# Side-chain swaps in a nanobody against a Gemella UPF0122 protein

The target is the UPF0122 protein HMPREF1983_00499 from Gemella, possibly just one domain of it. The site is mostly helical, mixing hydrophobic side chains with polar and charged ones.

Target sequence: MEIEKIIQITQLYDFYSELLSEKQKQYLNDYFFYDLSLTEISENYSISKQAVSNNIKRTVAELEQFEEKLNLIKLNNERLFLLNEIKKITDNRDILDYIYQLEKLEN

Starting nanobody: EVQLVESGGGLVQPGGSLTLSCAASGFTFSIYFMAWYRQAPGKKRELVAFITRRGRTRYMDSVKGRFTISRDNAKNSVYLQMNSLRAEDTAVYYCAAGLSYPTPLSWGQGTLVTVSS

The two are predicted to dock like this:
């Protein structure tokens, strides 16, 4: 799997992991973040490698669908881009303070 | 203004270690991903290590197990611990910050790492 795709999955997980079941989170964590093989995961949970692989593929597709429907990452990027552009055209301290507060809301 | 300033580069022998640091200012550090990229002479700039706002990390295969990215949100800093350095790790290393891969919003000036006998 290309590192670019792995990074995309990591960001999707960062935004949407609380919408996943505990099993989905466990498999993704083991595979993508702890670098366990499908064999190791299948042995740890006493299921077939294919069942692990299918769960991971389905979970990645669900994460992609969440972003497709909710756009949290896209909207966050657009908001922060605009806030950065506003910072470039003002030196009003009150306006800058509101911008920093808006940035913190994306936490 | 957004600024990223790298430090810690230098000349090191194969098998040696270096720690790169990147100090950030001008933005709310805690909500950005941070990354290290590198560019060797005549090659494309490539992602080396990536850390999410919540601290999840990813590495390119050739550095996995040797390099560790970390962040300190209180100090607005990101680090790259590089161990077991090889000649092919020779490159200019760039700190980067952004909201979603692949396009960082900001880049540092770079710090040179040379791994040579």
């Amino acid at each position: 799997m290309e590192i670019e795709k792995i990074i995309q999955i990591t960001q999707l997980y960062d935004f949407y992991s609380e919408l996943l079941s505990e099993k989905q989170k466990q498999y993704l964590n083991d595979y993508f973040f702890y670098d366990l093989s499908l064999t190791e995961i299948s042995e740890n949970y006493s299921i077939s490698k294919q069942a692990v692989s299918n769960n991971i593929k389905r979970t990645v597709a669900e994460l992609e669908q969440f972003e497709e429907k909710l756009n949290l990452i896209k909207l966050n990027n657009e908001r922060l881009f605009l806030l950065n552009e506003i910072k470039k055209i003002t030196d009003n301290r009150d306006i800058l303070d509101y911008i920093y507060q808006l940035e913190k809301l994306e936490n | 203004e957004v600024q990223l300033v790298e430090s810690g580069g230098g000349l090191v022998q194969p098998g040696g270690s270096l720690t790169l640091s990147c100090a950030a200012s001008g933005f709310t550090f805690s909500i950005y991903f941070m990354a290290w990229y590198r560019q060797a002479p005549g090659k494309k700039r490539e992602l080396v290590a990536f850390i999410t706002r919540r601290g999840r990390t990813r590495y390119m295969d050739s550095v996995k197990g040797r390099f560790t990215i970390s962040r300190d949100n209180a100090k607005n800093s990101v680090y790259l611990q590089m161990n077991s350095l090889r000649a092919e790790d020779t490159a200019v290393y760039y700190c980067a910050a952004g909201l979603s891969y692949p396009t960082p919003l900001s880049w540092g000036q770079g710090t040179l790492v040379t791994v040579s006998s």

The site draws on target residues between Ile3 and Asp35 and between Ile73 and Asn107. Numbering is sequential along each chain, without an antibody scheme. Every structure and effect on binding here is computed by a model, not measured. Each design is built on the best so far, the current lead, and compared with it.

## Design 1: isoleucine 31 to serine, serine 100 to asparagine

How does the starting nanobody respond to these swaps in its CDR1 and CDR3 loops?

Prediction: Binding is expected to stay about the same, so neither is kept. Ser31 retains isoleucine's packing against target Leu80 but not Glu103. Asn100 only grazes target Asn77, with which serine formed a hydrogen bond.

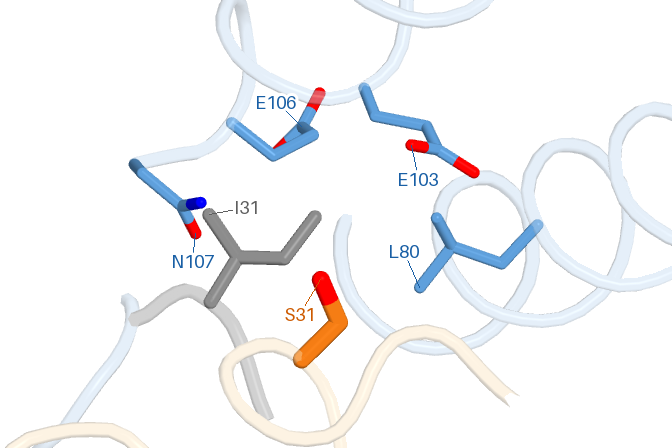
Isoleucine 31 (gray) to serine (orange), with target Leu80 and Glu103 (blue). The close-ups each come from a single predicted structure, whose polar contacts are dashed; only those that persist from model to model count as bonds in the text.

## Design 2: isoleucine 31 to glycine

What if this CDR1 side chain is removed?

Prediction: The calculation has no real preference, and the current lead stays. Packing against target Leu80 and Glu103 gives way to glancing contacts, suggesting that isoleucine contributes little at this stage.

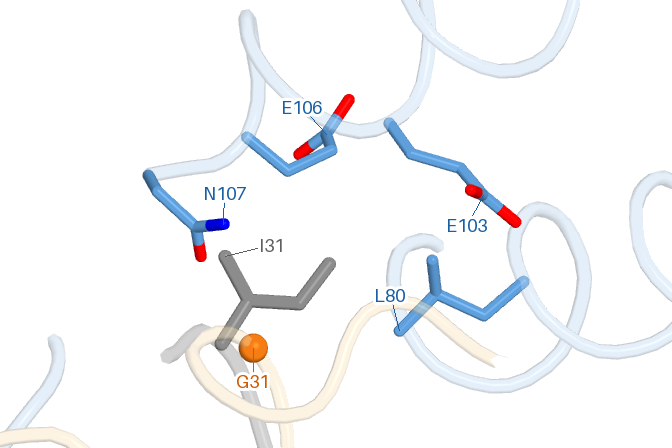
Isoleucine 31 to glycine, with target Leu80 and Glu103.

## Design 3: phenylalanine 33 to arginine

What happens when a positive charge replaces a CDR1 ring?

Prediction: The design is less likely to bind, by the model, and is dropped. Binder Phe33 only brushes target Gln11, and the arginine variant cannot be placed reliably, so contacts do not explain the decline.

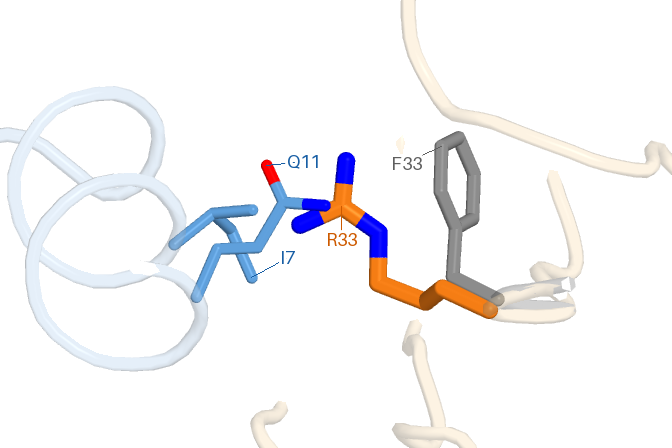
Phenylalanine 33 to arginine, overlaid on the earlier pose, with target Ile7 and Gln11.

## Design 4: threonine 52 to serine

Does removing a methyl group in CDR2 matter?

Prediction: Modelled binding hardly changes, and threonine stays. Thr52 packs against target Asp14 and hydrogen-bonds to it, while serine barely reaches it, so these contacts seem dispensable.

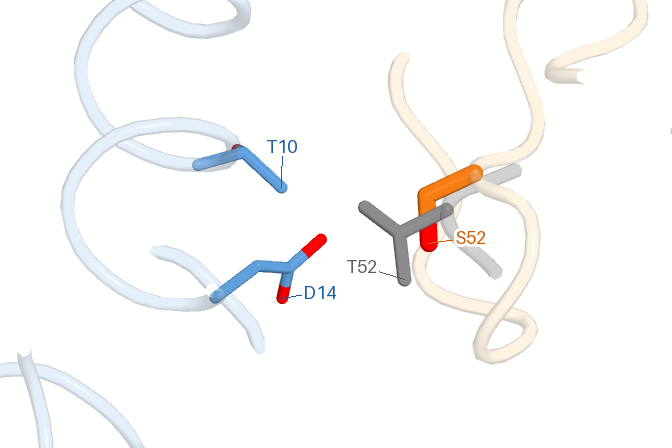
Threonine 52 to serine, with target Thr10 and Asp14.

## Design 5: serine 100 to leucine

How does a hydrophobic residue fare at this CDR3 position?

Prediction: The model finds it about as likely to bind, and serine remains. Leucine cannot make serine's hydrogen bond to target Asn77 and only skims Gln11, Ile73 and Asn77. The bond appears to matter little.

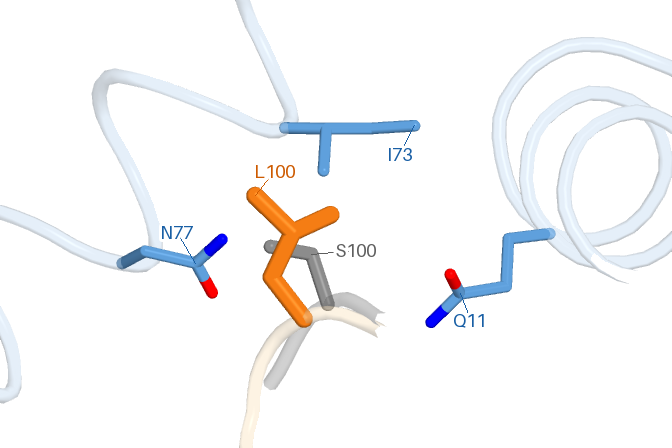
Serine 100 to leucine, with target Gln11, Ile73 and Asn77.

## Design 6: arginine 58 to valine

What follows when a long, charged CDR2 residue becomes short and nonpolar?

Prediction: This design is predicted to bind far more tightly and becomes the current lead. Arginine lies against target Ile6, Ile7, Thr10, Phe32 and Phe33, hydrogen-bonds to the Phe32 backbone and forms a salt bridge with Asp35. Valine gives up the polar links and the rings, nestling against Ile3, Ile6, Ile7 and Thr10. This largely hydrophobic helix face probably prefers a compact side chain with no charge to pull out of water.

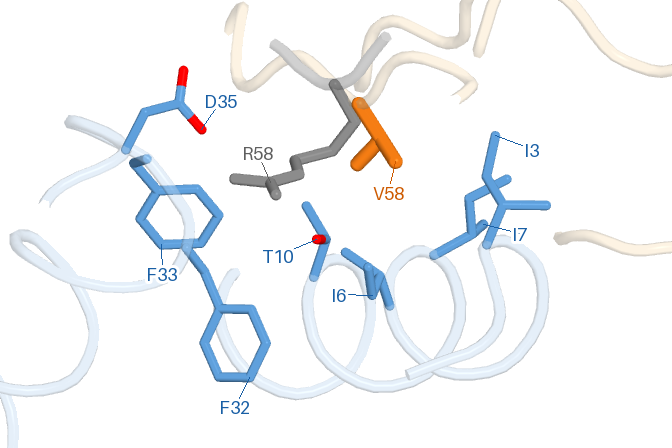
Arginine 58 to valine, with target Ile3, Ile6, Ile7, Thr10 and Asp35.

## Design 7: arginine 54 to glycine

With Val58 in place, what does removing this CDR2 side chain do?

Prediction: Computed binding is much the same, and arginine stays. Arg54 packs against target Asp14 and hydrogen-bonds to its backbone. Glycine bonds to Asp14 through its own backbone, which may compensate.

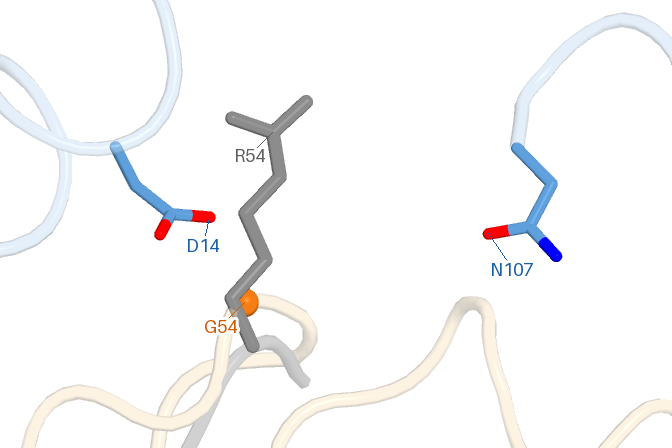
Arginine 54 to glycine, with target Asp14 and Asn107.

## Design 8: threonine 52 to tyrosine

How does a large aromatic fare here in CDR2?

Prediction: The calculation disfavors it, so it is discarded. Tyrosine rests against target Thr10 and Asp14 but loses threonine's hydrogen bond to Asp14. Binder Arg54 and Arg56 also lose polar links to that aspartate. Since serine is tolerated, bulk is the likely problem.

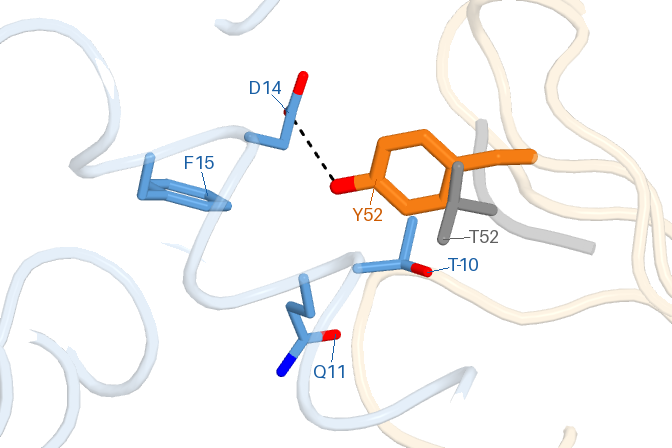
Threonine 52 to tyrosine, with target Thr10 and Asp14.

## Design 9: serine 30 to glutamine

Does a longer polar side chain in CDR1 change anything?

Prediction: The model sees little difference, and serine is retained. Ser30 only brushes target Asn107 and glutamine finds no lasting partner, consistent with a peripheral position.

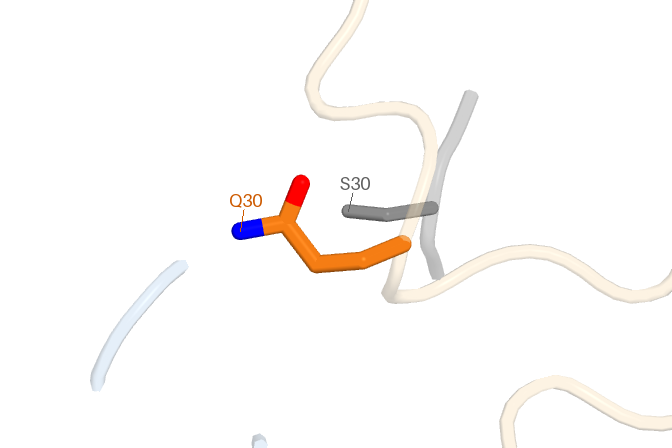
Serine 30 to glutamine, with no target residue near enough to draw.

## Design 10: phenylalanine 33 to lysine

What does a flexible amine do in place of this CDR1 ring?

Prediction: Weaker binding is predicted, and phenylalanine stays. Lysine packs against target Gln11 and hydrogen-bonds to it, where the ring has no steady contact. Those gains do not explain the outcome, but with arginine also disfavored, burying a charge here may be costly.

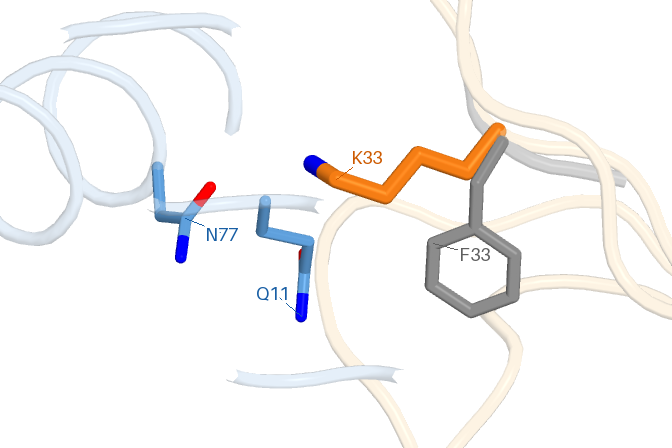
Phenylalanine 33 to lysine, with target Gln11 and Asn77.

## Design 11: arginine 53 to tyrosine, serine 100 to glycine

What comes of adding a ring to CDR2 while trimming CDR3?

Prediction: The pair is disfavored by the calculation and dropped. Tyrosine, like arginine, lies against target Phe15, while glycine loses serine's hydrogen bond to Asn77. Lost charge or a looser loop could be responsible, but the swaps cannot be separated.

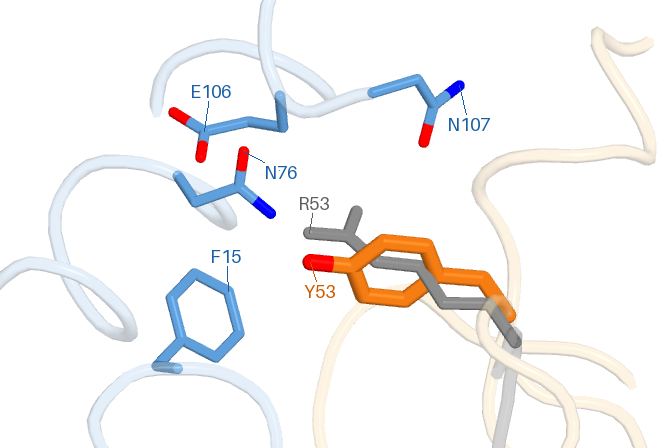
Arginine 53 to tyrosine, with target Phe15 and Glu106.

## Design 12: serine 100 to asparagine

How does this CDR3 swap fare alone?

Prediction: Expected binding is essentially unchanged, so serine remains. Asparagine keeps the hydrogen bond to target Asn77, packs against it and adds a bond to Gln11. New polar contacts may merely replace bonds to water.

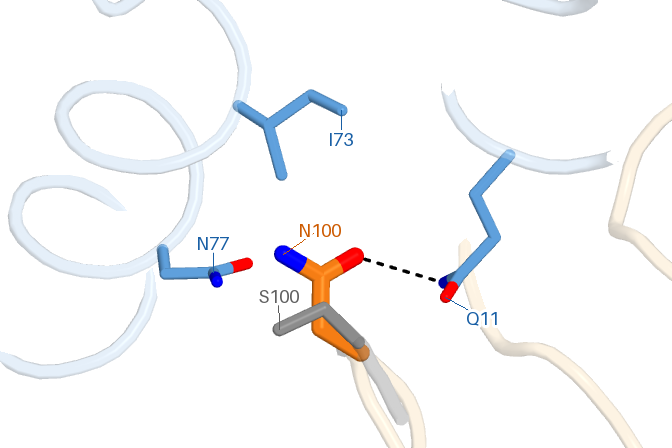
Serine 100 to asparagine, with target Gln11 and Asn77.

## Design 13: glycine 98 to valine, leucine 105 to tyrosine

What happens when both these CDR3 residues grow?

Prediction: By the model, the design is more likely to bind, and both swaps enter the current lead. Neither original residue touches the target steadily, nor does Val98, but Tyr105 hydrogen-bonds to target Asn84. Binder Phe33 gains packing against target Gln11 and Asp14, and binder Arg53 a salt bridge to Asp14, while some other CDR2 contacts lapse. Valine might stiffen the loop and tyrosine extend the interface, but neither can be credited alone.

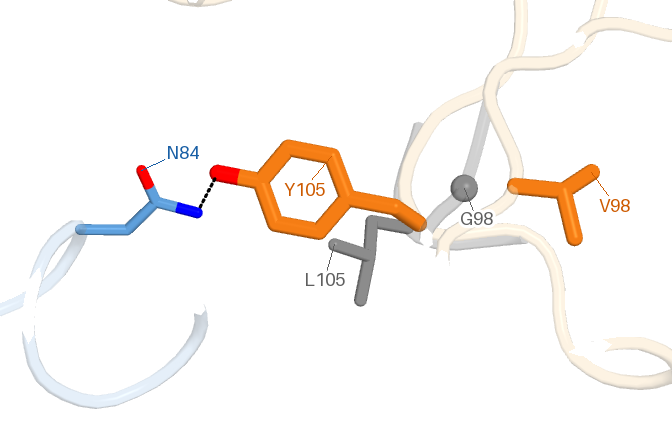
Leucine 105 to tyrosine and glycine 98 to valine, with target Asn84.

## Design 14: arginine 54 to glycine

With CDR3 altered, how does this CDR2 swap fare?

Prediction: It is neither favored nor disfavored by the calculation, and is not kept. Arginine's salt bridge and hydrogen bond to target Asp14 dwindle to a faint touch, so both appear expendable.

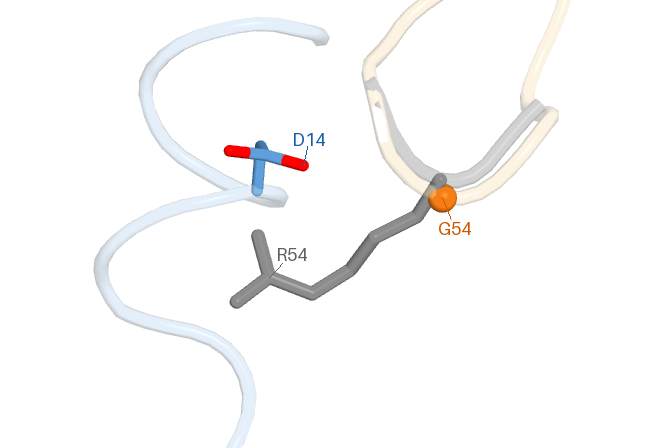
Arginine 54 to glycine, with target Asp14.

## Design 15: threonine 103 to leucine

What if this polar CDR3 residue becomes hydrophobic?

Prediction: Tighter binding is predicted, making this the current lead. Threonine has no lasting contact and leucine only grazes target Asn77, so the effect may be indirect. Binder Phe50 regains packing against target Gln11 and binder Thr52 its hydrogen bond to Asp14, while binder Arg54 trades its salt bridge for packing.

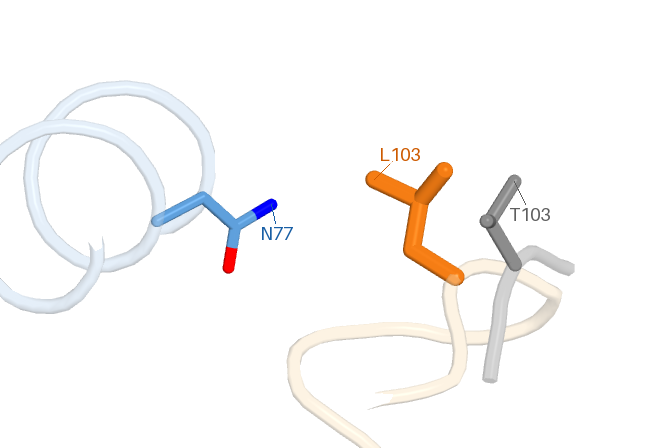
Threonine 103 to leucine, with target Asn77.

## Design 16: valine 58 to tyrosine

How does an aromatic ring compare with valine in CDR2?

Prediction: The model rates this design far less likely to bind, and valine stays. Valine fits against target Ile3, Ile6, Ile7 and Thr10, whereas the tyrosine variant has no dependable placement to inspect. Like arginine, tyrosine may be too large.

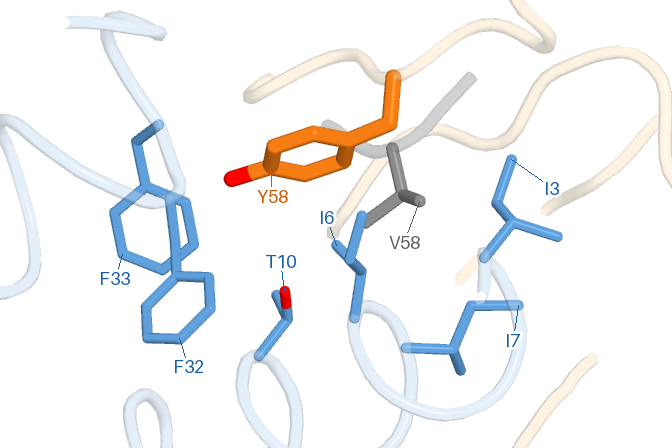
Valine 58 to tyrosine, with target Ile3, Ile6, Ile7 and Thr10.

## Design 17: arginine 54 to glycine

What does this CDR2 swap do alongside binder Leu103?

Prediction: Modelled binding holds about level, and the current lead stands. Arg54's packing and backbone hydrogen bond with target Asp14 fade to slight contact, again suggesting a minor role.

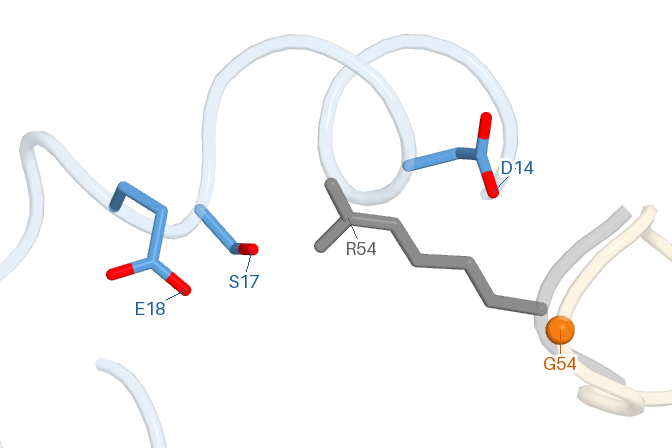
Arginine 54 to glycine, with target Asp14, Ser17 and Glu18.

## Design 18: isoleucine 31 to serine

How does this CDR1 swap fare alone in the current lead?

Prediction: The design is predicted to bind more weakly and is set aside. Isoleucine's packing against target Leu80, Glu103 and Asn107 is replaced by hydrogen bonds to Asn107 and the Glu103 backbone. Since the starting nanobody tolerates small residues here, the value of that packing seems to depend on the rest of the binder.

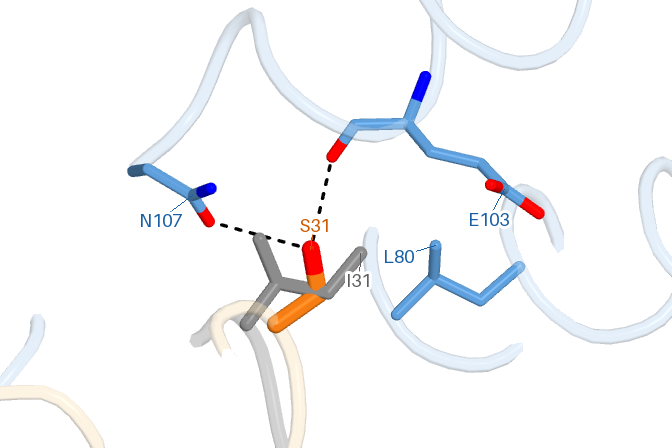
Isoleucine 31 to serine, with target Leu80, Glu103 and Asn107.

## The resulting nanobody

Design 15 is the best overall, combining arginine 58 to valine, glycine 98 to valine, threonine 103 to leucine and leucine 105 to tyrosine. It is predicted to bind far more tightly than the start, with moderate confidence in the modelled interface.

Final sequence: EVQLVESGGGLVQPGGSLTLSCAASGFTFSIYFMAWYRQAPGKKRELVAFITRRGRTVYMDSVKGRFTISRDNAKNSVYLQMNSLRAEDTAVYYCAAVLSYPLPYSWGQGTLVTVSS

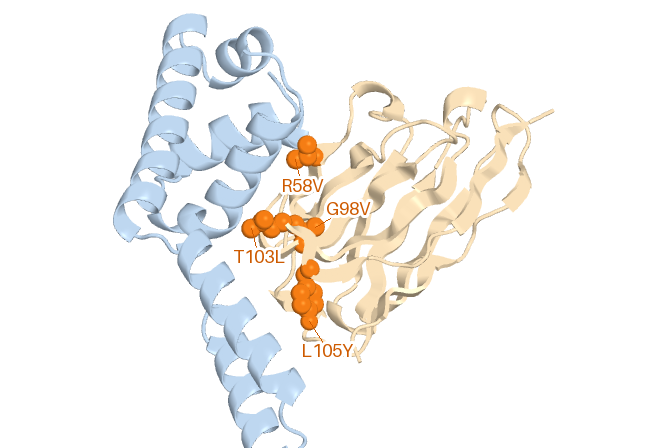
The final complex, with the target pale blue, the binder pale orange and the swapped side chains as orange spheres.

## What this target wants

Above all, the predictions favor a compact hydrophobic residue at binder position 58, joining binder Leu47, Phe50 and Tyr101 on the target's isoleucine-rich first helix. They also favor Val98 with Tyr105, leucine at 103, phenylalanine at 33 and, in the final setting, isoleucine at 31.

Binder Thr52 and Arg53 supply a hydroxyl and a positive charge to target Asp14, though neither contact is shown to be essential. Binder positions 30, 54 and 100 tolerate the single swaps tried, and extra hydrogen bonds do not reliably improve predicted binding. The calculations argue against bulky side chains at binder positions 52 and 58, and against positive charge at binder position 33.